Substitutions in a nanobody against a Rap1a immunity protein

The target is a Rap1a immunity protein domain-containing protein from Alcaligenaceae.

Target sequence: MMKKHITLLCQALASATVSAQQAPAATTTEKFVTTCANTANVAAQNFCHGYGQGVYETYLVTRHPKNAPDFICAQTATLTRQQHIDNFIKWSAAHPQFKQASASDTILRYLGETFPCKR

Starting nanobody, numbered sequentially along the chain: DVQLVESGGGLVQPGGSLRLSCVASGFTVKDWGTGWVRQAPGKGLEWVSYITYSGNTRYADSVEGRFAISRDNAKNTLYLQMNRLKPEDTAVYYCAKEYESALLAYQGLFKIAGQGTQVTVSS

A model of the two together, with the target as the first chain:
Amino acid sequence: MMKKHITLLCQALASATVSAQQAPAATTTEKFVTTCANTANVAAQNFCHGYGQGVYETYLVTRHPKNAPDFICAQTATLTRQQHIDNFIKWSAAHPQFKQASASDTILRYLGETFPCKR
Amino acid sequence: DVQLVESGGGLVQPGGSLRLSCVASGFTVKDWGTGWVRQAPGKGLEWVSYITYSGNTRYADSVEGRFAISRDNAKNTLYLQMNRLKPEDTAVYYCAKEYESALLAYQGLFKIAGQGTQVTVSS
């Protein structure tokens, strides 16, 4: 019998506002790739670079040596961010199973497969 | 939607062989990592073997050299060939699919969806 919002609802209904609302729709891999392919559009390119950096920085914040060890380890700095984006676009085309997945998840899979941690 | 149907278990003497099958539906084994876990009587789940969507295979130390994981992408089926079976291999064997979340999948977490198949190694 865990903490149920229904129980809190009976007591202070307005104060138990943690809602099971659906999160805003994530950017899909397909949409991210389409946006990034628009190389003449400065706003699209700024979005791509910022999104990619935000995903990687969030990944770093989620890592802990004991409970969530790194899975992206190799020399990511050997490529520029634009080279990563270009390679990701090619990589994602070869992995159509991720087309409707969140772009953030797919970016992490690209990085983990391309720059794996040693055993 | 994801369904995994294990088969091929049975009673076998030590030193014998069995081939387990797992028919998948709701996803393709070509596109997603899959594997085998087992549960011996009175024990927790133990990872046995894994094949990545890229085709790379891994094995637990206790089965390496004796077991071989494979898949038939056309039949959407995962296999485990088990050779030189020992009494300690006695367990219910489940096939499993990697999590869709990259963060969970890279932690080695797998989803079980079937009822498993019993393997009993006994004289």
């Amino acid at each position: 019998m865990m903490k149920k919002h229904i129980t809190l609802l009976c007591q202070a209904l307005a104060s138990a506002t943690v809602s099971a609302q659906q999160a805003p729709a994530a950017t899909t891999t397909e949409k991210f790739v389409t946006t990034c392919a628009n190389t003449a559009n400065v706003a699209a390119q700024n979005f791509c670079h910022g999104y990619g950096q935000g995903v990687y920085e969030t990944y770093l914040v989620t890592r802990h040596p004991k409970n969530a060890p790194d899975f992206i380890c190799a020399q990511t700095a050997t490529l520029t961010r634009q080279q990563h984006i270009d390679n990701f676009i090619k990589w994602s085309a070869a992995h159509p199973q991720f087309k409707q997945a969140s772009a953030s998840d797919t970016i992490l899979r690209y990085l983990g497969e391309t720059f794996p941690c040693k055993r | 939607d994801v369904q995994l149907v294990e088969s091929g278990g049975g009673l076998v003497q030590p030193g014998g062989s069995l081939r387990l099958s797992c028919v998948a539906s709701g996803f393709t084994v070509k596109d997603w990592g899959t594997g085998w876990v087992r549960q011996a009587p009175g024990k927790g789940l133990e990872w046995v073997s894994y094949i990545t969507y890229s085709g790379n295979t891994r094995y637990a130390d206790s089965v390496e050299g004796r077991f071989a994981i494979s898949r038939d992408n056309a039949k959407n089926t995962l296999y485990l060939q088990m050779n030189r079976l020992k009494p300690e291999d006695t367990a219910v064997y489940y096939c499993a699919k990697e999590y869709e979340s990259a963060l969970l999948a890279y932690q080695g977490l797998f989803k079980i969806a079937g009822q498993g198949t019993q393997v009993t190694v006994s004289s």

All structures and binding effects here are computed predictions, and experiments might show something different.

Q: What happens when the binder receives Ala102Val?

A: The modelled interaction gets stronger. Valine keeps alanine's backbone hydrogen bond to the target's Asp105 and adds packing against Asp105, Leu108 and Arg109, probably filling space on this helical surface. Elsewhere, binder Thr52 engages target Glu113, binder Tyr53 moves its hydrogen bond from Glu113 to Trp91, and binder Tyr99 and Tyr106 lose a backbone bond to Arg109 and contact with Gly112, respectively. This variant becomes the baseline.

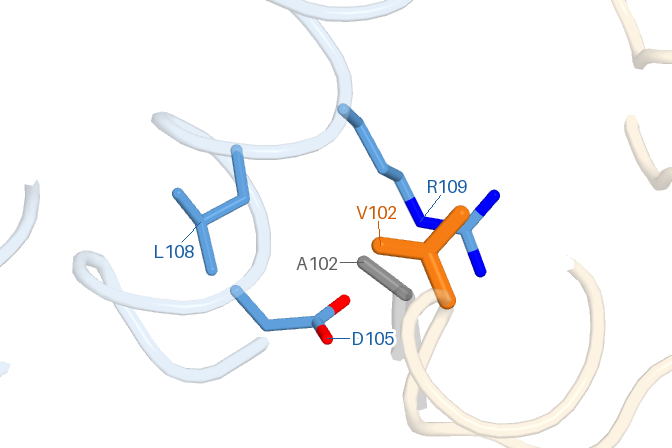
Ala102Val, with the old side chain gray, the new one orange, and target Asp105, Leu108 and Arg109 blue. Only one of the repeated predictions is pictured each time, with dashes for its possible hydrogen bonds; only those that persist from model to model count as bonds in the text.

Q: How does Asp31Phe compare with that baseline?

A: It is computed to be unfavorable and is dropped. Both residues rest against Gln97 in a target loop, but the backbone hydrogen bond to Gln97 disappears with phenylalanine. The bulky ring may pull the backbone out of position.

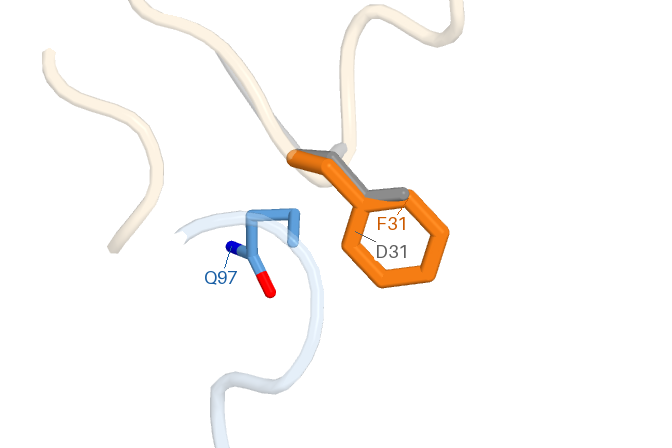
Asp31Phe beside target Gln97.

Q: What does Tyr59Trp do?

A: Predicted binding is about the same, so the baseline stands. The binder's tyrosine has no lasting contact with the target, while the larger tryptophan reaches target Arg119. Packing against that loop residue seems to be worth little.

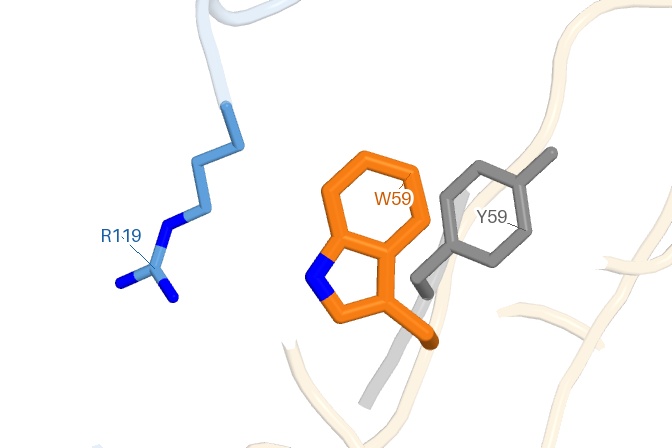
Tyr59Trp with target Arg119.

Q: What follows from Ser101Gly/Tyr106Arg?

A: The modelled interaction gets much weaker, and neither substitution is kept. In the baseline, Ser101 hydrogen-bonds to target Asp105 and Tyr106 lies against target Phe71. The variant cannot be placed reliably, so its contacts are unknown. Losing the serine hydroxyl, loosening the loop or putting a charge beside Phe71 could each contribute.

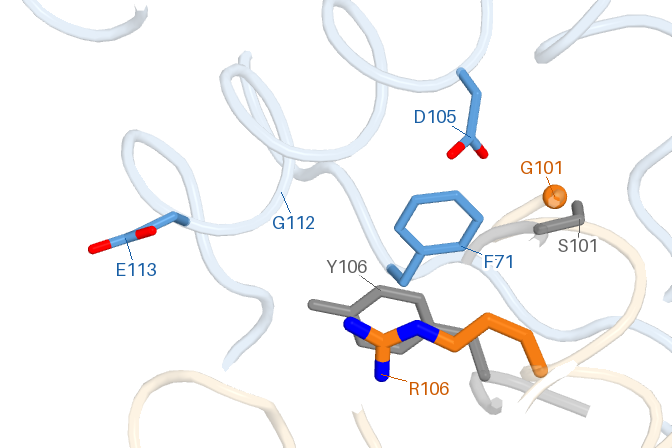
Ser101Gly/Tyr106Arg with target Phe71, Asp105, Gly112 and Glu113.

Q: How does Ser54Asn fare?

A: The substitution is computed to be unfavorable, and Ser54 stays. Serine hydrogen-bonds to the target's Glu113, whereas asparagine only leans on it. An amide can also donate a hydrogen bond, but the shorter hydroxyl apparently suits the distance to this carboxylate better.

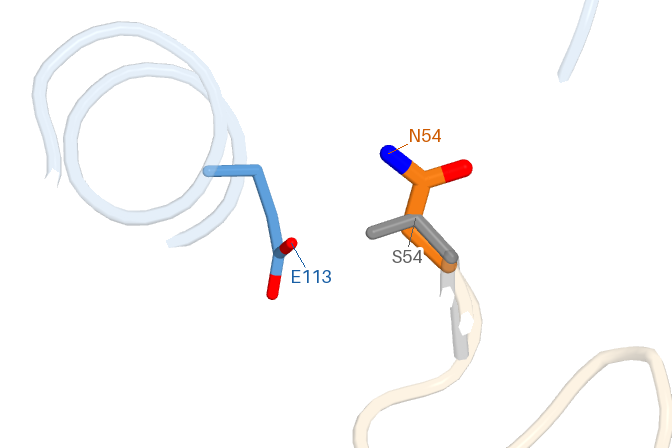
Ser54Asn beside target Glu113.

Q: What is the effect of Tyr99Val/Leu103Asp?

A: The pair is computed to be highly unfavorable and is discarded. Beforehand, Tyr99 only grazes target Arg109, while Leu103 sits against target Phe71 and Leu108. Afterward, no dependable binding arrangement emerges. Burying a carboxylate on that hydrophobic patch is a likely cause, although the two substitutions are not tested apart.

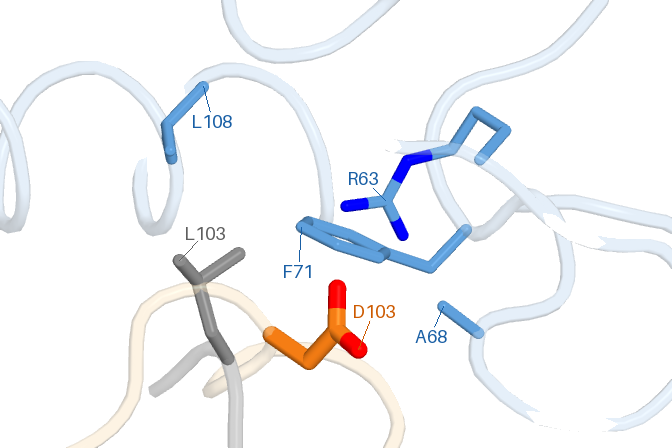
Leu103Asp, overlaid on the baseline's pose, with target Arg63, Ala68, Phe71 and Leu108.

Q: What comes of Leu109Arg in the binder?

A: The modelled interaction gets far weaker, so leucine remains. Neither residue makes steady contact with the target, and the contacts do not explain the result. One possibility is that leucine supports the binder's long third binding loop through internal packing that arginine disrupts.

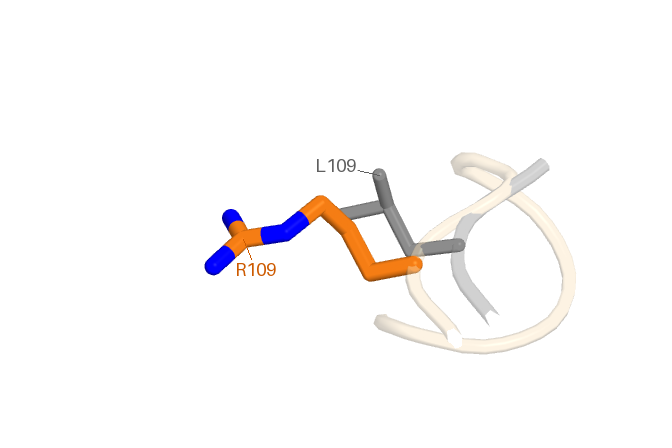
Leu109Arg, with no target residue close enough to draw.

Q: How does the design respond to Leu104Gly?

A: This substitution is computed to be strongly unfavorable and is left behind. Binder Leu104 has no persistent target contact to lose, yet the glycine variant has no trustworthy placement on the target. The cause may be indirect, since removing a side chain and freeing the backbone could unsettle neighboring Val102 and Leu103.

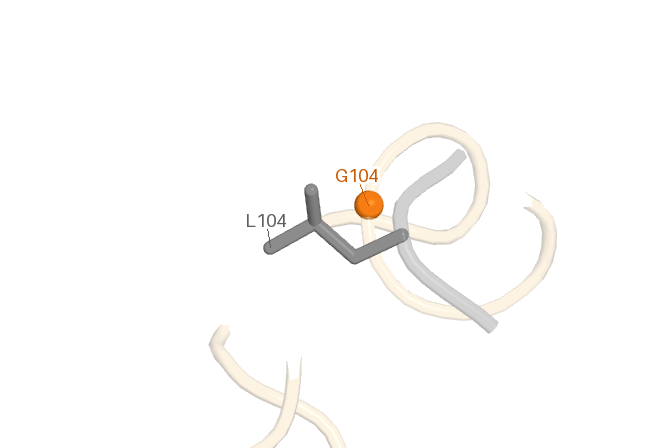
Leu104Gly, with no target residue near enough to appear.

Q: What happens with Tyr59Phe?

A: The modelled interaction is essentially unchanged, as is the baseline. Neither ring holds a steady contact with the target, which suggests that the hydroxyl of binder Tyr59 is dispensable.

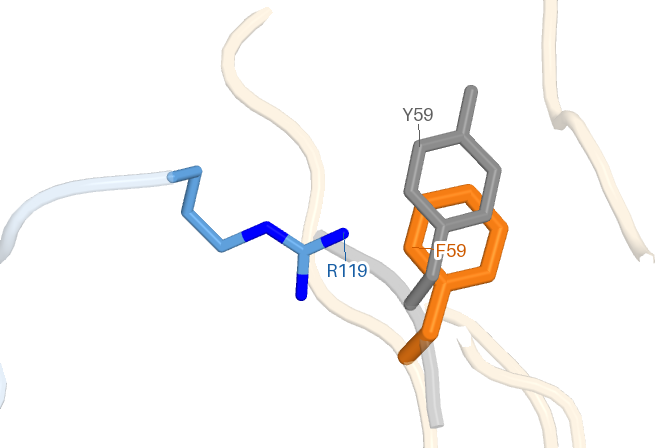
Tyr59Phe with target Arg119.

Q: Where does Tyr53Phe/Ser101Trp stand against the baseline?

A: Its modelled interaction is much weaker, and it is set aside. Baseline Tyr53 hydrogen-bonds to target Trp91 and nestles among Trp91, His95, Phe98 and Glu113, while binder Ser101 bonds to target Asp105. The variant's position is too uncertain to show new contacts. It lacks both hydroxyls, and tryptophan may crowd the space serine occupied, but these effects cannot be separated.

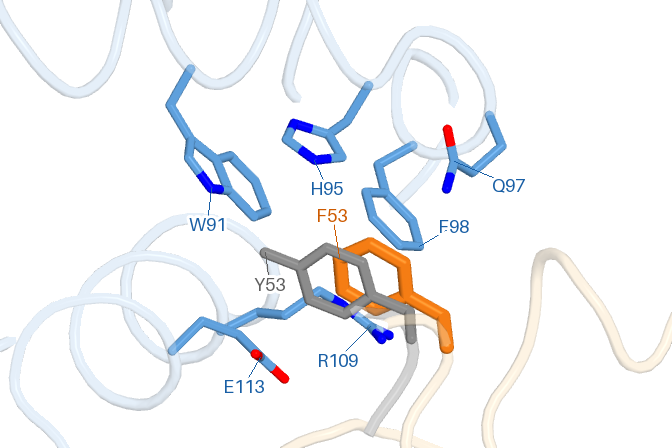
Tyr53Phe among target Trp91, His95, Phe98 and Glu113.

Q: What does Glu100Asn do?

A: It is computed to be favorable and joins Ala102Val in the baseline. Glutamate makes a backbone hydrogen bond to target Arg109, whereas asparagine merely brushes target Asp105. Binder Val102 gains contact with target Phe71, but the binder loses Thr52's packing on Glu113 and the hydrogen bonds from Tyr53 to Trp91 and Ser101 to Asp105. These contacts do not readily explain the gain. Removing a negative charge near the acidic Asp105 may help.

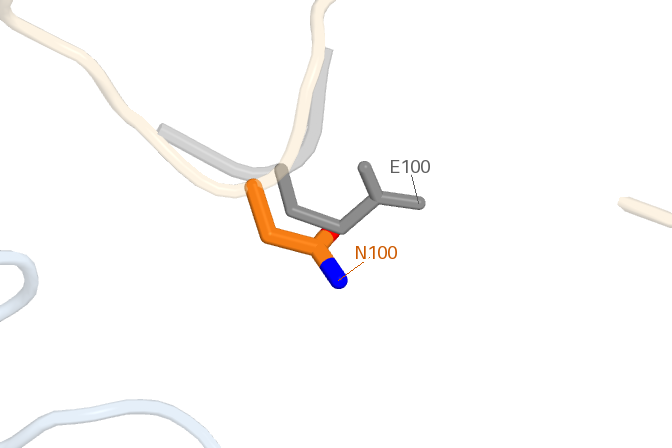
Glu100Asn, with no target residue close enough to draw.

Q: What is the result of Tyr53Val/Gln107Leu?

A: The modelled interaction gets stronger, and both substitutions enter the baseline. Valine gives up target His95, keeps packing against Trp91, Phe98 and Glu113, and adds a backbone hydrogen bond to Glu113. Binder Thr52 and Ser54 now pack against that glutamate too, and Ser54 adds its own backbone bond. Leu107 touches target Ala68, as glutamine did. A smaller residue at 53 may let its loop close around Glu113, and leucine may better match the nonpolar alanine, but neither can take sole credit.

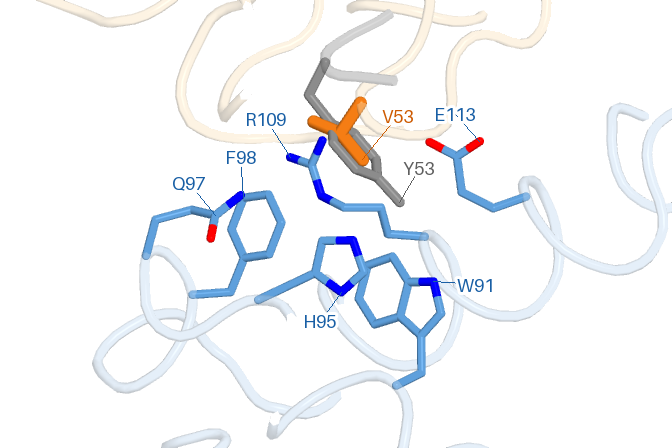
Tyr53Val among target Trp91, His95, Phe98 and Glu113.

Q: How does Asp31Ala/Tyr106Ala fare?

A: The combination is computed to be very unfavorable and is not retained. The contacts reveal little: Ala31 preserves the packing and backbone bond with target Gln97, Ala106 still touches target Phe71, and binder Val102 now reaches Phe71 as well. A methyl group presumably covers much less of Phe71 than a tyrosine ring does, though losing Asp31 could also matter.

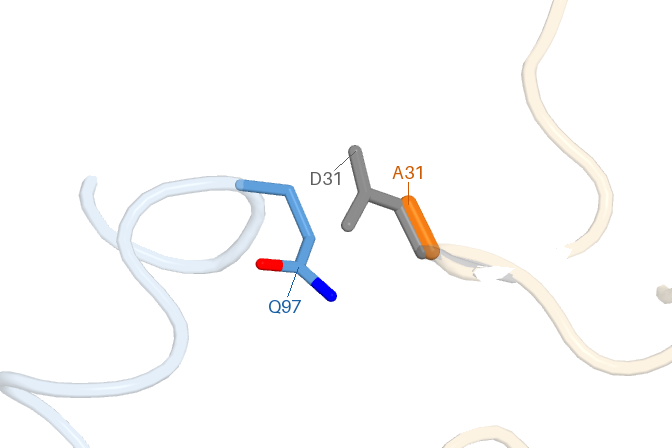
Asp31Ala beside target Gln97.

Q: What follows from Val53Phe?

A: The modelled interaction gets weaker, so valine stays. Phenylalanine adds target His95 to valine's packing partners, and binder Val102 gains target Phe71. However, target Glu113 loses its backbone bonds with binder residues 53 and 54, along with its hydrogen bond and packing with Thr52. The polar network around Glu113 appears to be worth more than the extra aromatic contact.

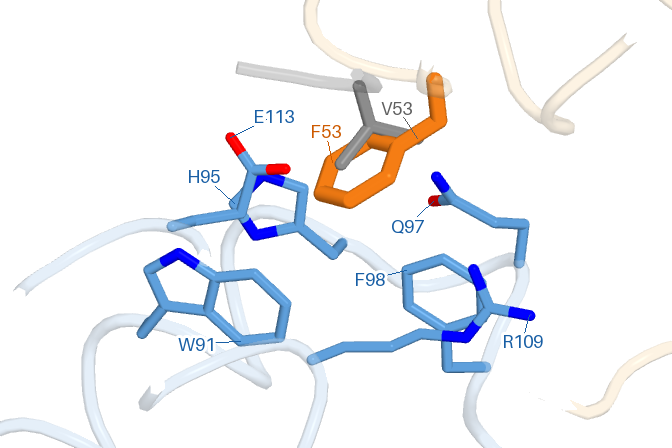
Val53Phe among target Trp91, His95, Phe98 and Glu113.

Q: What does Tyr106Arg do on its own?

A: It is computed to be highly unfavorable, and the baseline keeps tyrosine. The tyrosine rests on target Phe71. Arginine touches the target's Phe71, Tyr59 and Ala68 and hydrogen-bonds to the backbone of Ala68 and Pro69, while binder Val102 also reaches Phe71. The added contacts do not account for the loss. A flexible, charged side chain is probably a poor replacement for a ring against Phe71, which fits both paired variants that removed Tyr106.

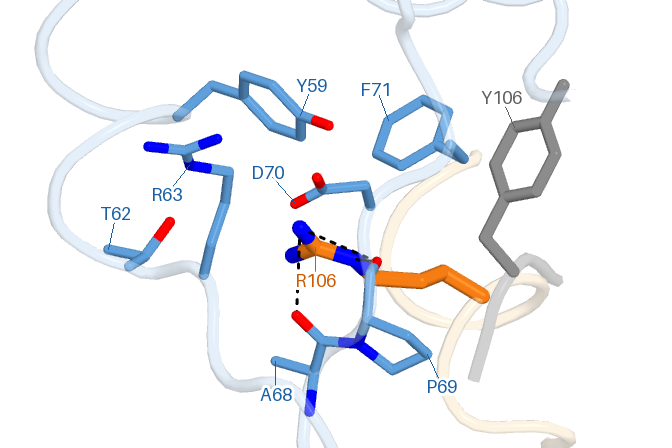
Tyr106Arg with target Tyr59, Ala68, Pro69 and Phe71.

Q: What is the effect of Tyr59Arg in the binder?

A: It is computed to be roughly neutral and is not carried forward. Tyrosine and arginine both only skim target Arg119, perhaps too lightly for the like charges to matter.

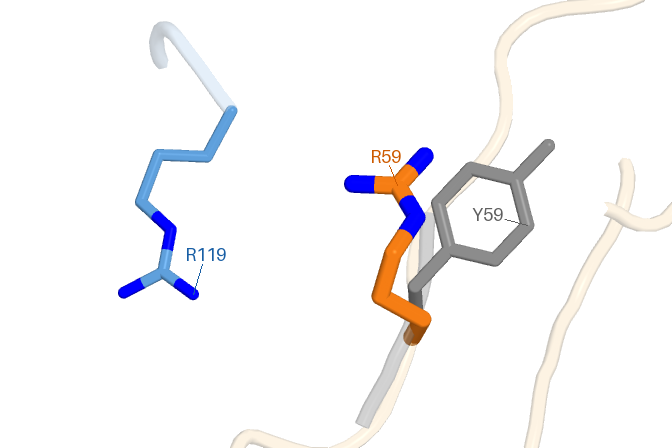
Tyr59Arg with target Arg119.

The best design overall carries Tyr53Val/Glu100Asn/Ala102Val/Gln107Leu, and its modelled interaction is far stronger than that of the starting nanobody, with a confidently predicted interface.

Final sequence: DVQLVESGGGLVQPGGSLRLSCVASGFTVKDWGTGWVRQAPGKGLEWVSYITVSGNTRYADSVEGRFAISRDNAKNTLYLQMNRLKPEDTAVYYCAKEYNSVLLAYLGLFKIAGQGTQVTVSS

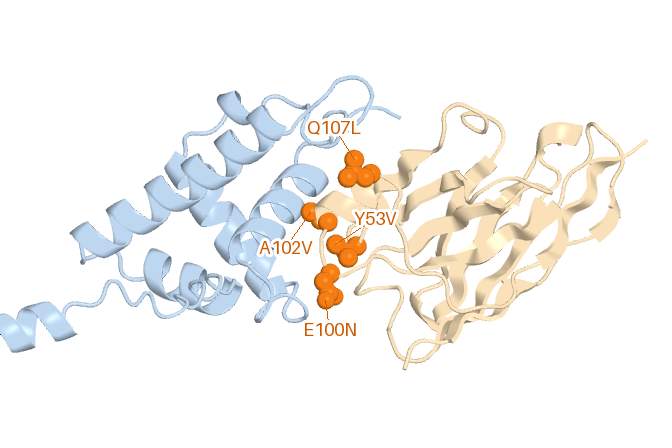
The whole final complex, with the target pale blue, the binder pale orange, and side chains that differ from the start as orange spheres.

Against this target, the predictions favor a binder that covers Phe71 and Leu108 with hydrophobic side chains: valine at binder position 102, leucine at 103 and an aromatic ring at 106. Leucine at 107 extends this surface to target Ala68, although its benefit is seen only together with Val53. Neutral asparagine is preferred over glutamate at 100.

They also favor hydrogen bonds around target Glu113, supplied by binder Thr52, Ser54 and Asn56, with a compact valine at 53 against target Trp91 and Phe98. Binder Asp31 and Trp32 meet the target loop at Gln97 and Phe98. Salt bridges from binder Glu98 to target Arg109 and from binder Asp61 to target Arg119 complete the modelled interface, though no variant tests them.

The predictions argue against phenylalanine at binder positions 31 and 53, asparagine at 54, and charged residues facing target Phe71. Binder Leu104 and Leu109 are best preserved despite lacking steady target contacts, whereas position 59 accepts aromatic or basic side chains with little computed effect.